Designing an antibody Fv against 4-hydroxybenzoyl-CoA thioesterase

How does an antibody grip a surface that is positively charged in one place, and acidic and greasy right next door? That was the problem posed by this site on the 4-hydroxybenzoyl-CoA thioesterase from Sutterellaceae. Arginines projected from its strands and a loop, while a neighbouring helix mixed glutamates with leucines and a phenylalanine. Covering such a surface means stripping water from charged groups and paying for it with new interactions.

The target sequence was: MPTPISQEFIWSARVYFEDTDAGGVVYHASYLKFFERARTEFLRSLGWSQNALLEMKTCAFVVSDLSIQFKRPAKLDDELEIRSTLKSLRRASFVFDQRAYKGETLMTAAEVRVVCIDPLKGVPTAIPSPIFETIEKLLLVNPNATE

The starting Fv was: VH: EVQLVESGGGLIQPGGSLRLSCAASGLTLSDDRMSWVRQAPGKGLEWVSVISVSDDTYYADSVKGRFTISRDNSKNTLYLQMNSLRAEDTAVYYCARLQDIDSSWGQGTLVTVSS VL: DIQMTQSPSSLSASVGDRVTITCQASQDISIELNWYQQKPGKAPKLLIYDASTLQTGVPSRFSGSGSGTDFTFTISSLQPEDIATYYCQQEEVSSSTFGQGTRLEIK

This is the structural model for those sequences.
Amino acid sequence: MPTPISQEFIWSARVYFEDTDAGGVVYHASYLKFFERARTEFLRSLGWSQNALLEMKTCAFVVSDLSIQFKRPAKLDDELEIRSTLKSLRRASFVFDQRAYKGETLMTAAEVRVVCIDPLKGVPTAIPSPIFETIEKLLLVNPNATE
Amino acid sequence: EVQLVESGGGLIQPGGSLRLSCAASGLTLSDDRMSWVRQAPGKGLEWVSVISVSDDTYYADSVKGRFTISRDNSKNTLYLQMNSLRAEDTAVYYCARLQDIDSSWGQGTLVTVSS
Amino acid sequence: DIQMTQSPSSLSASVGDRVTITCQASQDISIELNWYQQKPGKAPKLLIYDASTLQTGVPSRFSGSGSGTDFTFTISSLQPEDIATYYCQQEEVSSSTFGQGTRLEIK
């Protein structure tokens, strides 16, 4: 697989009944699930399936911080394009900028900090170097992406 | 226990060259971003250079074109090649693993540039 | 490059005082700011990372807060061993910047 030259990862979701209230409007909490799936598929596209991550017994990725802004309501049967970019990288954490689009209309935007936690000690620990290096390379390809 | 030990400092004339070394134990240098940070006598900390996990190198404007950071993974040693030295390069030079967790610093090596 | 402006440049306080040091970034750096302590003749030591998280072994009298561009470092009750210079620091993937430092002395 060629090395990615763009930070943006695109994953699409269809809004189902389970995602909506009785009026067919997407629950605010459902966006968290769409964003989580997008982050999961981002890591998979880089070679880290959920099974591969579970085998890394020294690191569990958890969300430590999330900010989210609901711009426009999405509805039943909408197709949402979840656009995810890397914003920053630290030894124990990294940050996603995630946006849900319907066509070109921004529906919801979030900033999500993911922290590597030592499952035995319950404290932040260094991101395993193969994962760190891959994220670092994506950020270094576009060092001005944080404008 | 992580230890970083700098060496190679000393007195040098302006325009001269010097190579600093940082021997690491308790960590594998190829797994970490590694930095050089300097501190002129009585002054604050100034970042100098970083080598990424991917071996990309970056420099402060004040040293760009004159200094080169590198590492030898077989020796677990970080280097700073300093060329065209100037009086304002006089400082204690630290080898450091910066960032959020497990920050590690050496004790520094003094470089003095004077006639 | 991001500029880090630290104030005050020096500070004198009595044992037991609350001490506050501020740091301002030239652009939004979220919570990605660290605080270092450097005692005379020693290498810097990380006290706080990600604006507010205490490093293991750091006494609870030290704290940090802030996000975006404005950050605060606080010693709730100054102790004699806290004589040091304190630096804020941010790091990008291609650079790092320290504040100018705050020299803290005990009256």
């Amino acid at each position: 697989m060629p090395t990615p030259i763009s930070q943006e990862f695109i994953w699409s979701a269809r809004v189902y009944f389970e995602d909506t209230d009785a009026g067919g409007v997407v629950y605010h909490a459902s966006y968290l699930k769409f964003f989580e799936r997008a982050r999961t598929e981002f890591l998979r596209s880089l070679g880290w399936s959920q099974n591969a991550l579970l085998e890394m017994k020294t690191c569990a990725f958890v969300v430590s911080d999330l900010s989210i802004q609901f711009k426009r309501p999405a509805k039943l049967d909408d197709e949402l394009e979840i656009r995810s970019t890397l914003k920053s990288l630290r030894r124990a954490s990294f940050v996603f900028d995630q946006r849900a689009y319907k066509g070109e209309t921004l529906m919801t935007a979030a900033e999500v900090r993911v922290v590597c936690i030592d499952p035995l000690k319950g404290v932040p620990t260094a991101i395993p170097s193969p994962i760190f290096e891959t994220i670092e390379k994506l950020l270094l390809v576009n060092p001005n992406a944080t404008e | 226990e992580v230890q970083l030990v700098e060496s190679g400092g000393g007195l040098i004339q302006p325009g001269g060259s010097l190579r600093l070394s940082c021997a690491a134990s308790g960590l594998t240098l190829s797994d970490d971003r590694m930095s050089w940070v300097r501190q002129a006598p009585g002054k604050g900390l100034e970042w100098v250079s970083v080598i990424s996990v991917s071996d990309d190198t970056y420099y402060a404007d004040s040293v760009k074109g004159r200094f080169t950071i590198s590492r030898d993974n077989s020796k677990n040693t970080l280097y700073l090649q300093m060329n065209s030295l100037r009086a304002e390069d006089t400082a204690v030079y630290y080898c450091a693993r910066l960032q959020d967790i497990d920050s590690s610093w050496g004790q520094g090596t003094l470089v003095t540039v004077s006639s | 490059d991001i500029q880090m402006t630290q104030s005050p440049s020096s500070l004198s306080a009595s044992v037991g005082d609350r001490v506050t040091i501020t740091c301002q970034a030239s652009q939004d750096i979220s919570i990605e700011l660290n605080w270092y302590q450097q005692k005379p003749g020693k290498a810097p030591k990380l006290l706080i990372y990600d604006a507010s998280t205490l490093q293991t072994g750091v006494p609870s009298r030290f704290s940090g807060s802030g996000s975006g561009t404005d950050f605060t470092f606080t010693i709730s009750s100054l102790q004699p061993e806290d004589i040091a210079t304190y630096y804020c620091q941010q790091e990008e993937v291609s650079s790092s910047t320290f504040g100018q430092g705050t020299r803290l002395e005990i009256k």

All the structures and binding outcomes here were computed rather than measured. HC and LC mark the antibody's heavy and light chains, each numbered sequentially, and residues without a chain label belong to the target.

In the starting model, CDR-H3 lay against target R91, the light chain met R90 and R113, and CDR-H2 ran along the helix from F132 to L140. Each variant was made from, and compared with, the best design so far, which we will call the working design.

1. After HC Y58F, in CDR-H2, the binder was predicted to hold the target more tightly than the starting design did. Both rings rested on target L140, and the only difference was the hydroxyl. Perhaps a purely nonpolar ring suited the leucine better, although the contacts themselves showed no change. The mutation was carried forward.

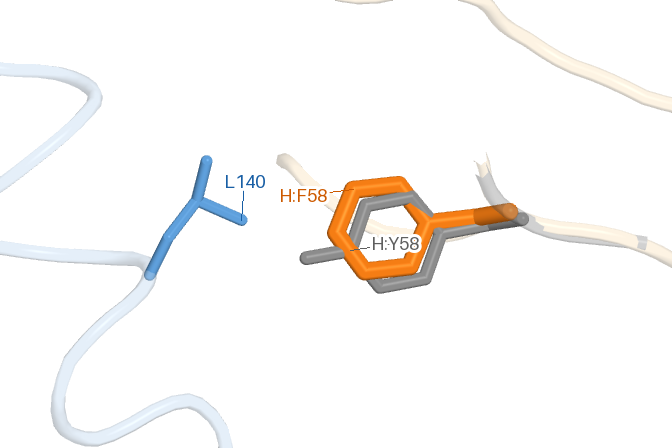
HC Y58F is shown beside target L140, with the old side chain in gray, the new one in orange and the target in blue. The close-ups each come from a single predicted structure, whose polar contacts are dashed; the description keeps to bonds found in a majority of the models.

2. As a result of HC Q99L, in CDR-H3, predicted affinity was lost. The glutamine had lain against target R91 and hydrogen-bonded to its backbone. Leucine kept the packing but had no polar group to make that bond. Elsewhere, HC S54 lost a backbone hydrogen bond with E136, and HC R97 stopped leaning on R91. The amide seemed to do more than fill space, and the glutamine stayed.

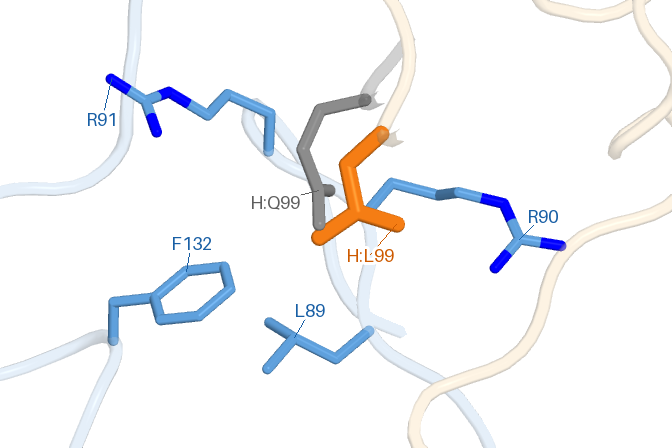
HC Q99L is shown with target L89, R90, R91 and F132.

3. The variant bearing HC D32Y and HC V53I was modelled as engaging the target less tightly than the working design. In CDR-H1, the tyrosine replaced a salt bridge to R91 with simple packing. In CDR-H2, the isoleucine did what valine had done, touching F132 and E133 and keeping a backbone hydrogen bond with E136. HC S54 lost its own backbone bond with E136, and HC R97 lost contact with R91. The missing salt bridge was a possible cause, but the mutations came together, and both were dropped.

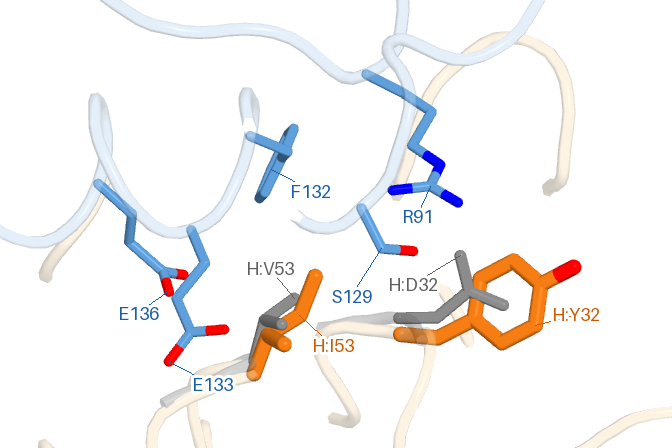
HC V53I and HC D32Y are shown with target R91, S129, F132, E133 and E136.

4. After LC D50N and LC E92D, the binder was expected to hold on far more loosely than the working design. LC D50, in CDR-L2, had formed a salt bridge with R90, whereas LC E92, in CDR-L3, had made no consistent contact. The variant could not be placed reliably on the target, so there were no new contacts to read. Neutralizing the partner of R90 was the likelier cause, though it was not tested alone. Neither mutation was kept.

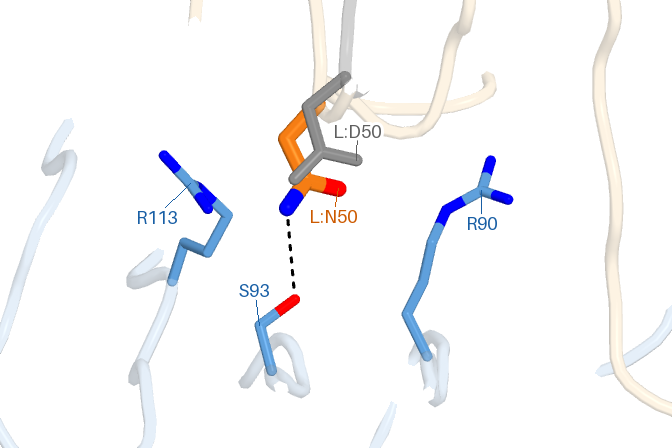
LC D50N is shown with target R90, S93 and R113.

5. As a result of LC D50Q alone, computed affinity fell. The glutamine lay against R90 and R113 and hydrogen-bonded to S93 and R113. Nearby, LC S30 gained a hydrogen bond to E111, and LC E32 picked up a salt bridge to R90 while losing its packing against R113. Apparently these new interactions could not make up for the carboxylate at LC position 50, so the aspartate remained.

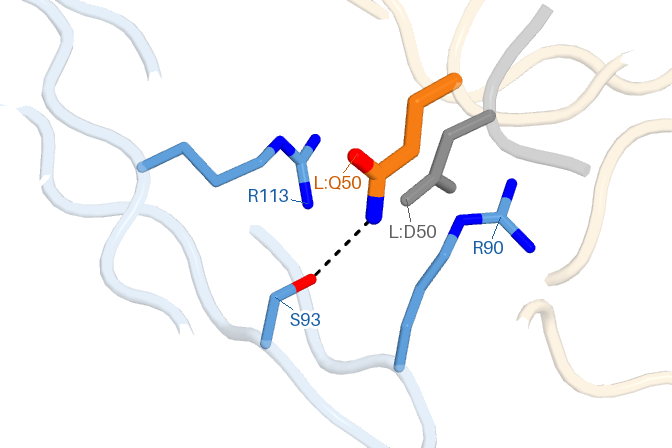
LC D50Q is shown with target R90, S93 and R113.

6. The variant bearing HC D100T and LC N34Y was predicted to engage the target less tightly than the working design. HC D100, in CDR-H3, had nestled against R90, R91 and A92, hydrogen-bonding to the backbone of the latter two. Threonine only grazed R91. In CDR-L1, the tyrosine bonded to R91 where asparagine had bonded to R90. The whole antibody shifted, bringing LC D28 near the like-charged D65 and breaking the salt bridge between HC D32 and R91. Either mutation could have driven the shift, and both were set aside.

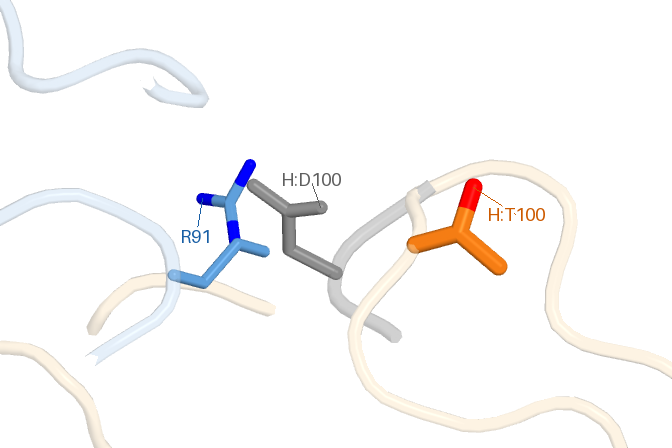
HC D100T is shown with target R91, with the old binder laid onto the new pose.

7. After HC D100V and LC L33V, the modelled hold on the target was far looser than the working design's. No dependable binding geometry emerged. LC L33 had only brushed R90, while valine at HC position 100 could offer no side-chain hydrogen bonds to the target's loop. That pointed toward the loss of the aspartate, although a change in the support of CDR-L1 could not be excluded. The pair was discarded.

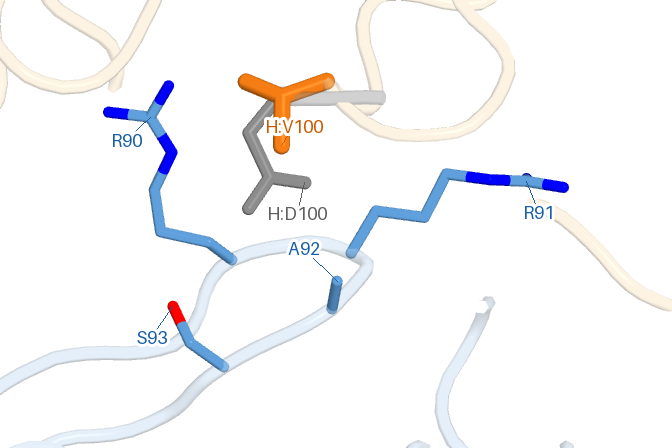
HC D100V is shown with target R90, R91, A92 and S93, with the variant laid onto the earlier design's pose.

8. As a result of HC R97D, a great deal of predicted affinity was lost. This arginine, at the base of CDR-H3, had pressed against target R91 despite their shared charge. Simple electrostatics would have favored the reversal, yet the variant found no convincing position on the target. The arginine may have shaped its own loop or balanced the antibody's nearby aspartates. It stayed in place.

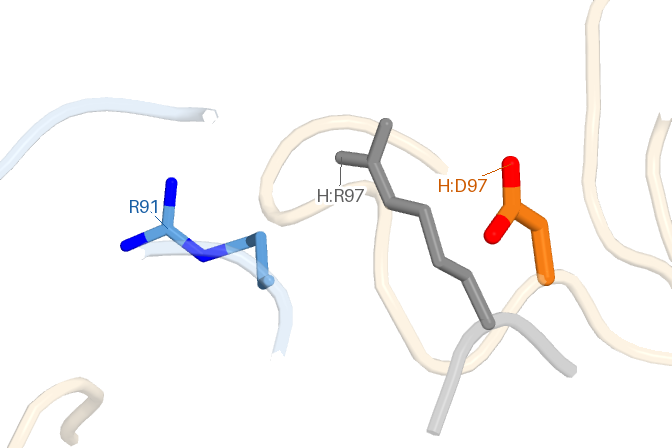
HC R97D is shown with target R91.

9. The variant bearing HC D32N and LC V93L was computed to engage the target more tightly than the working design. The asparagine traded a salt bridge with R91 for a hydrogen bond. In CDR-L3, leucine touched L139 and L140 just as valine had, and its longer side chain may have fitted that greasy patch more snugly. Neither mutation could be credited alone, and both entered the working design.

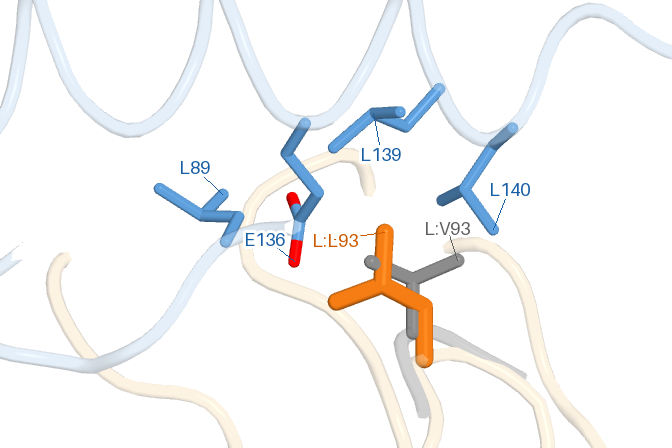
LC V93L is shown with target L89, E136, L139 and L140.

10. After HC D56F, in CDR-H2, the binder was predicted to hold on much more loosely than the working design. The aspartate had rested against L140, seemingly a natural neighbour for phenylalanine, but the variant yielded no trustworthy complex. The ring may have been too bulky, or the loop may have needed the carboxylate. The contacts did not settle the matter, and the aspartate was retained.

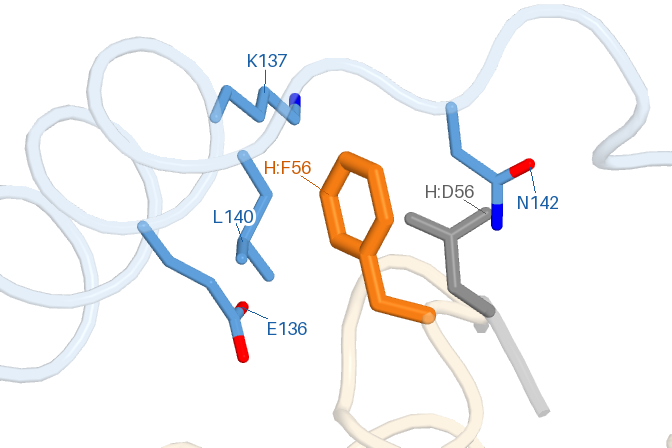
HC D56F is shown with target E136, K137, L140 and N142.

11. As a result of HC S52G, also in CDR-H2, computed affinity was gained. Serine had packed against E136, and glycine hardly reached it. HC V53 also lost packing against that glutamate, while HC D56 now sat close to its negative charge. These contacts did not explain the gain, although glycine might have let the loop settle with less strain. The mutation was carried forward.

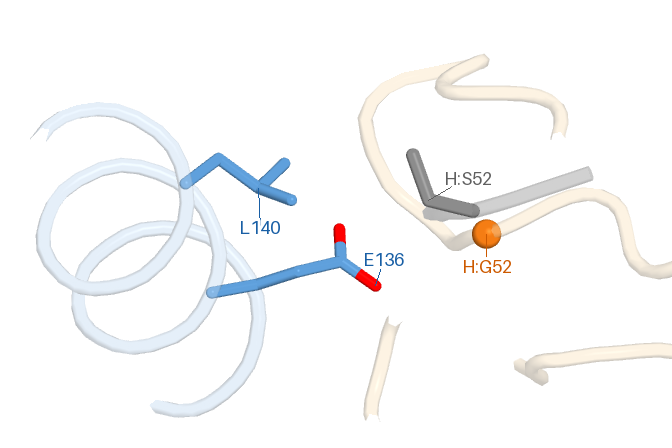
HC S52G is shown with target E136 and L140.

12. The variant bearing HC D55G was expected to engage the target about as tightly as the working design. Neither residue at this CDR-H2 position made lasting contact with the target. Elsewhere, LC L93 reached L89, and HC D56 was no longer close to E136, but no clear benefit followed. The working design was left unchanged.

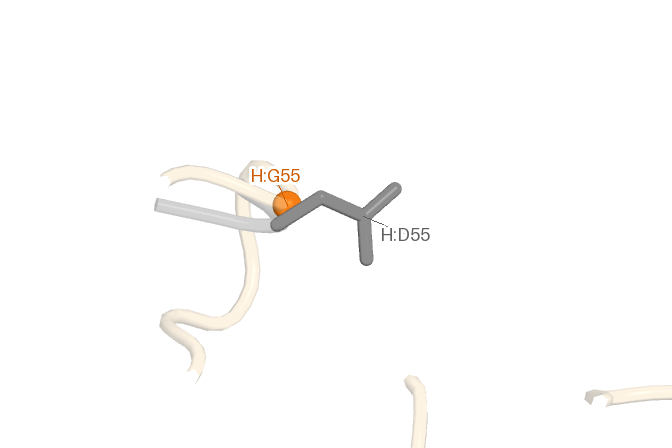
HC D55G is shown with no target residue close enough to be drawn.

13. After HC D56N, the binder's predicted hold was far looser than the working design's. The aspartate had touched L140 and sat near E136, so removing its charge might have eased a repulsion. Instead, the antibody could no longer be positioned with confidence. Because asparagine is nearly the same size, bulk alone could not explain both substitutions here. The carboxylate itself probably mattered, perhaps in organizing CDR-H2, and it was kept.

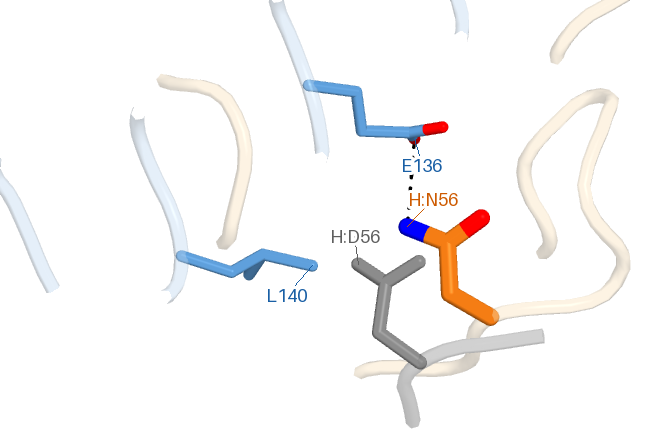
HC D56N is shown with target E136 and L140.

14. As a result of LC E32W, in CDR-L1, modelled affinity was neither clearly gained nor lost. The glutamate had hydrogen-bonded to S88 and formed a salt bridge with R113. Tryptophan instead spread across S88, R90, V95 and R113. LC D50 gained a salt bridge to R113 and LC E91 a backbone hydrogen bond with R90, while LC N34 lost its bond to R90 and some neighbouring packing disappeared. The gains and losses seemed to cancel, and the glutamate stayed.

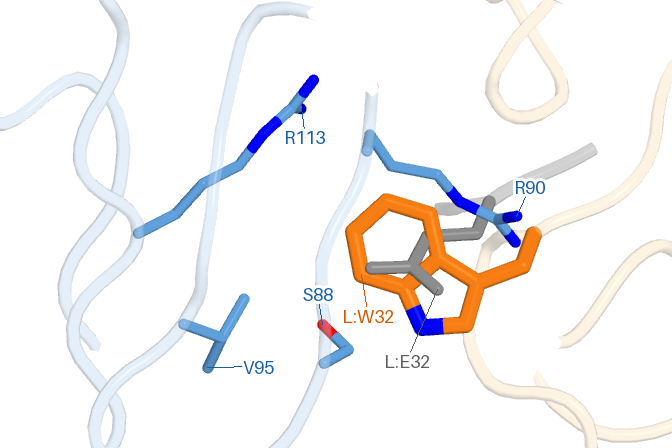
LC E32W is shown with target S88, R90, V95 and R113.

The best design overall was therefore variant 11, carrying HC D32N, HC S52G, HC Y58F and LC V93L. It was predicted to bind far better than the starting Fv, with moderate confidence in the modelled interface.

Its sequence was: VH: EVQLVESGGGLIQPGGSLRLSCAASGLTLSDNRMSWVRQAPGKGLEWVSVIGVSDDTFYADSVKGRFTISRDNSKNTLYLQMNSLRAEDTAVYYCARLQDIDSSWGQGTLVTVSS VL: DIQMTQSPSSLSASVGDRVTITCQASQDISIELNWYQQKPGKAPKLLIYDASTLQTGVPSRFSGSGSGTDFTFTISSLQPEDIATYYCQQEELSSSTFGQGTRLEIK

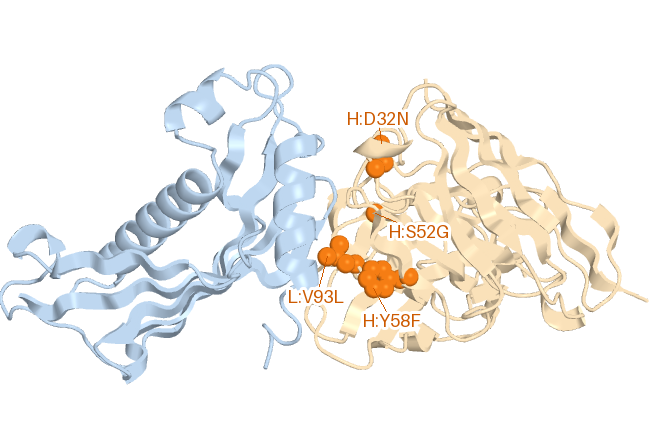
The final complex is shown with the target in pale blue, the binder in pale orange and the side chains that differ from the start as orange spheres.

So what did this target want? Around its arginines, the predictions favored well-placed polar groups: a carboxylate at LC 50 for R90, and glutamine at HC 99 and aspartate at HC 100 for the backbone of R91 and A92, with HC I101 packing alongside. LC 32 accepted either glutamate or a broad tryptophan ring.

Along the helix, they favored nonpolar side chains against the leucines, with phenylalanine at HC 58 and leucine at LC 93, the latter tested only together with asparagine at HC 32. Glycine was preferred to serine at HC 52, while HC V53 covered F132 and HC R33 paired with E136.

The predictions argued against neutralizing LC D50 or giving up the CDR-H3 hydrogen bonds for grease. They also argued against replacing HC R97 or HC D56. Each sat near a like charge on the target, yet every substitution tried at those positions sharply weakened predicted binding.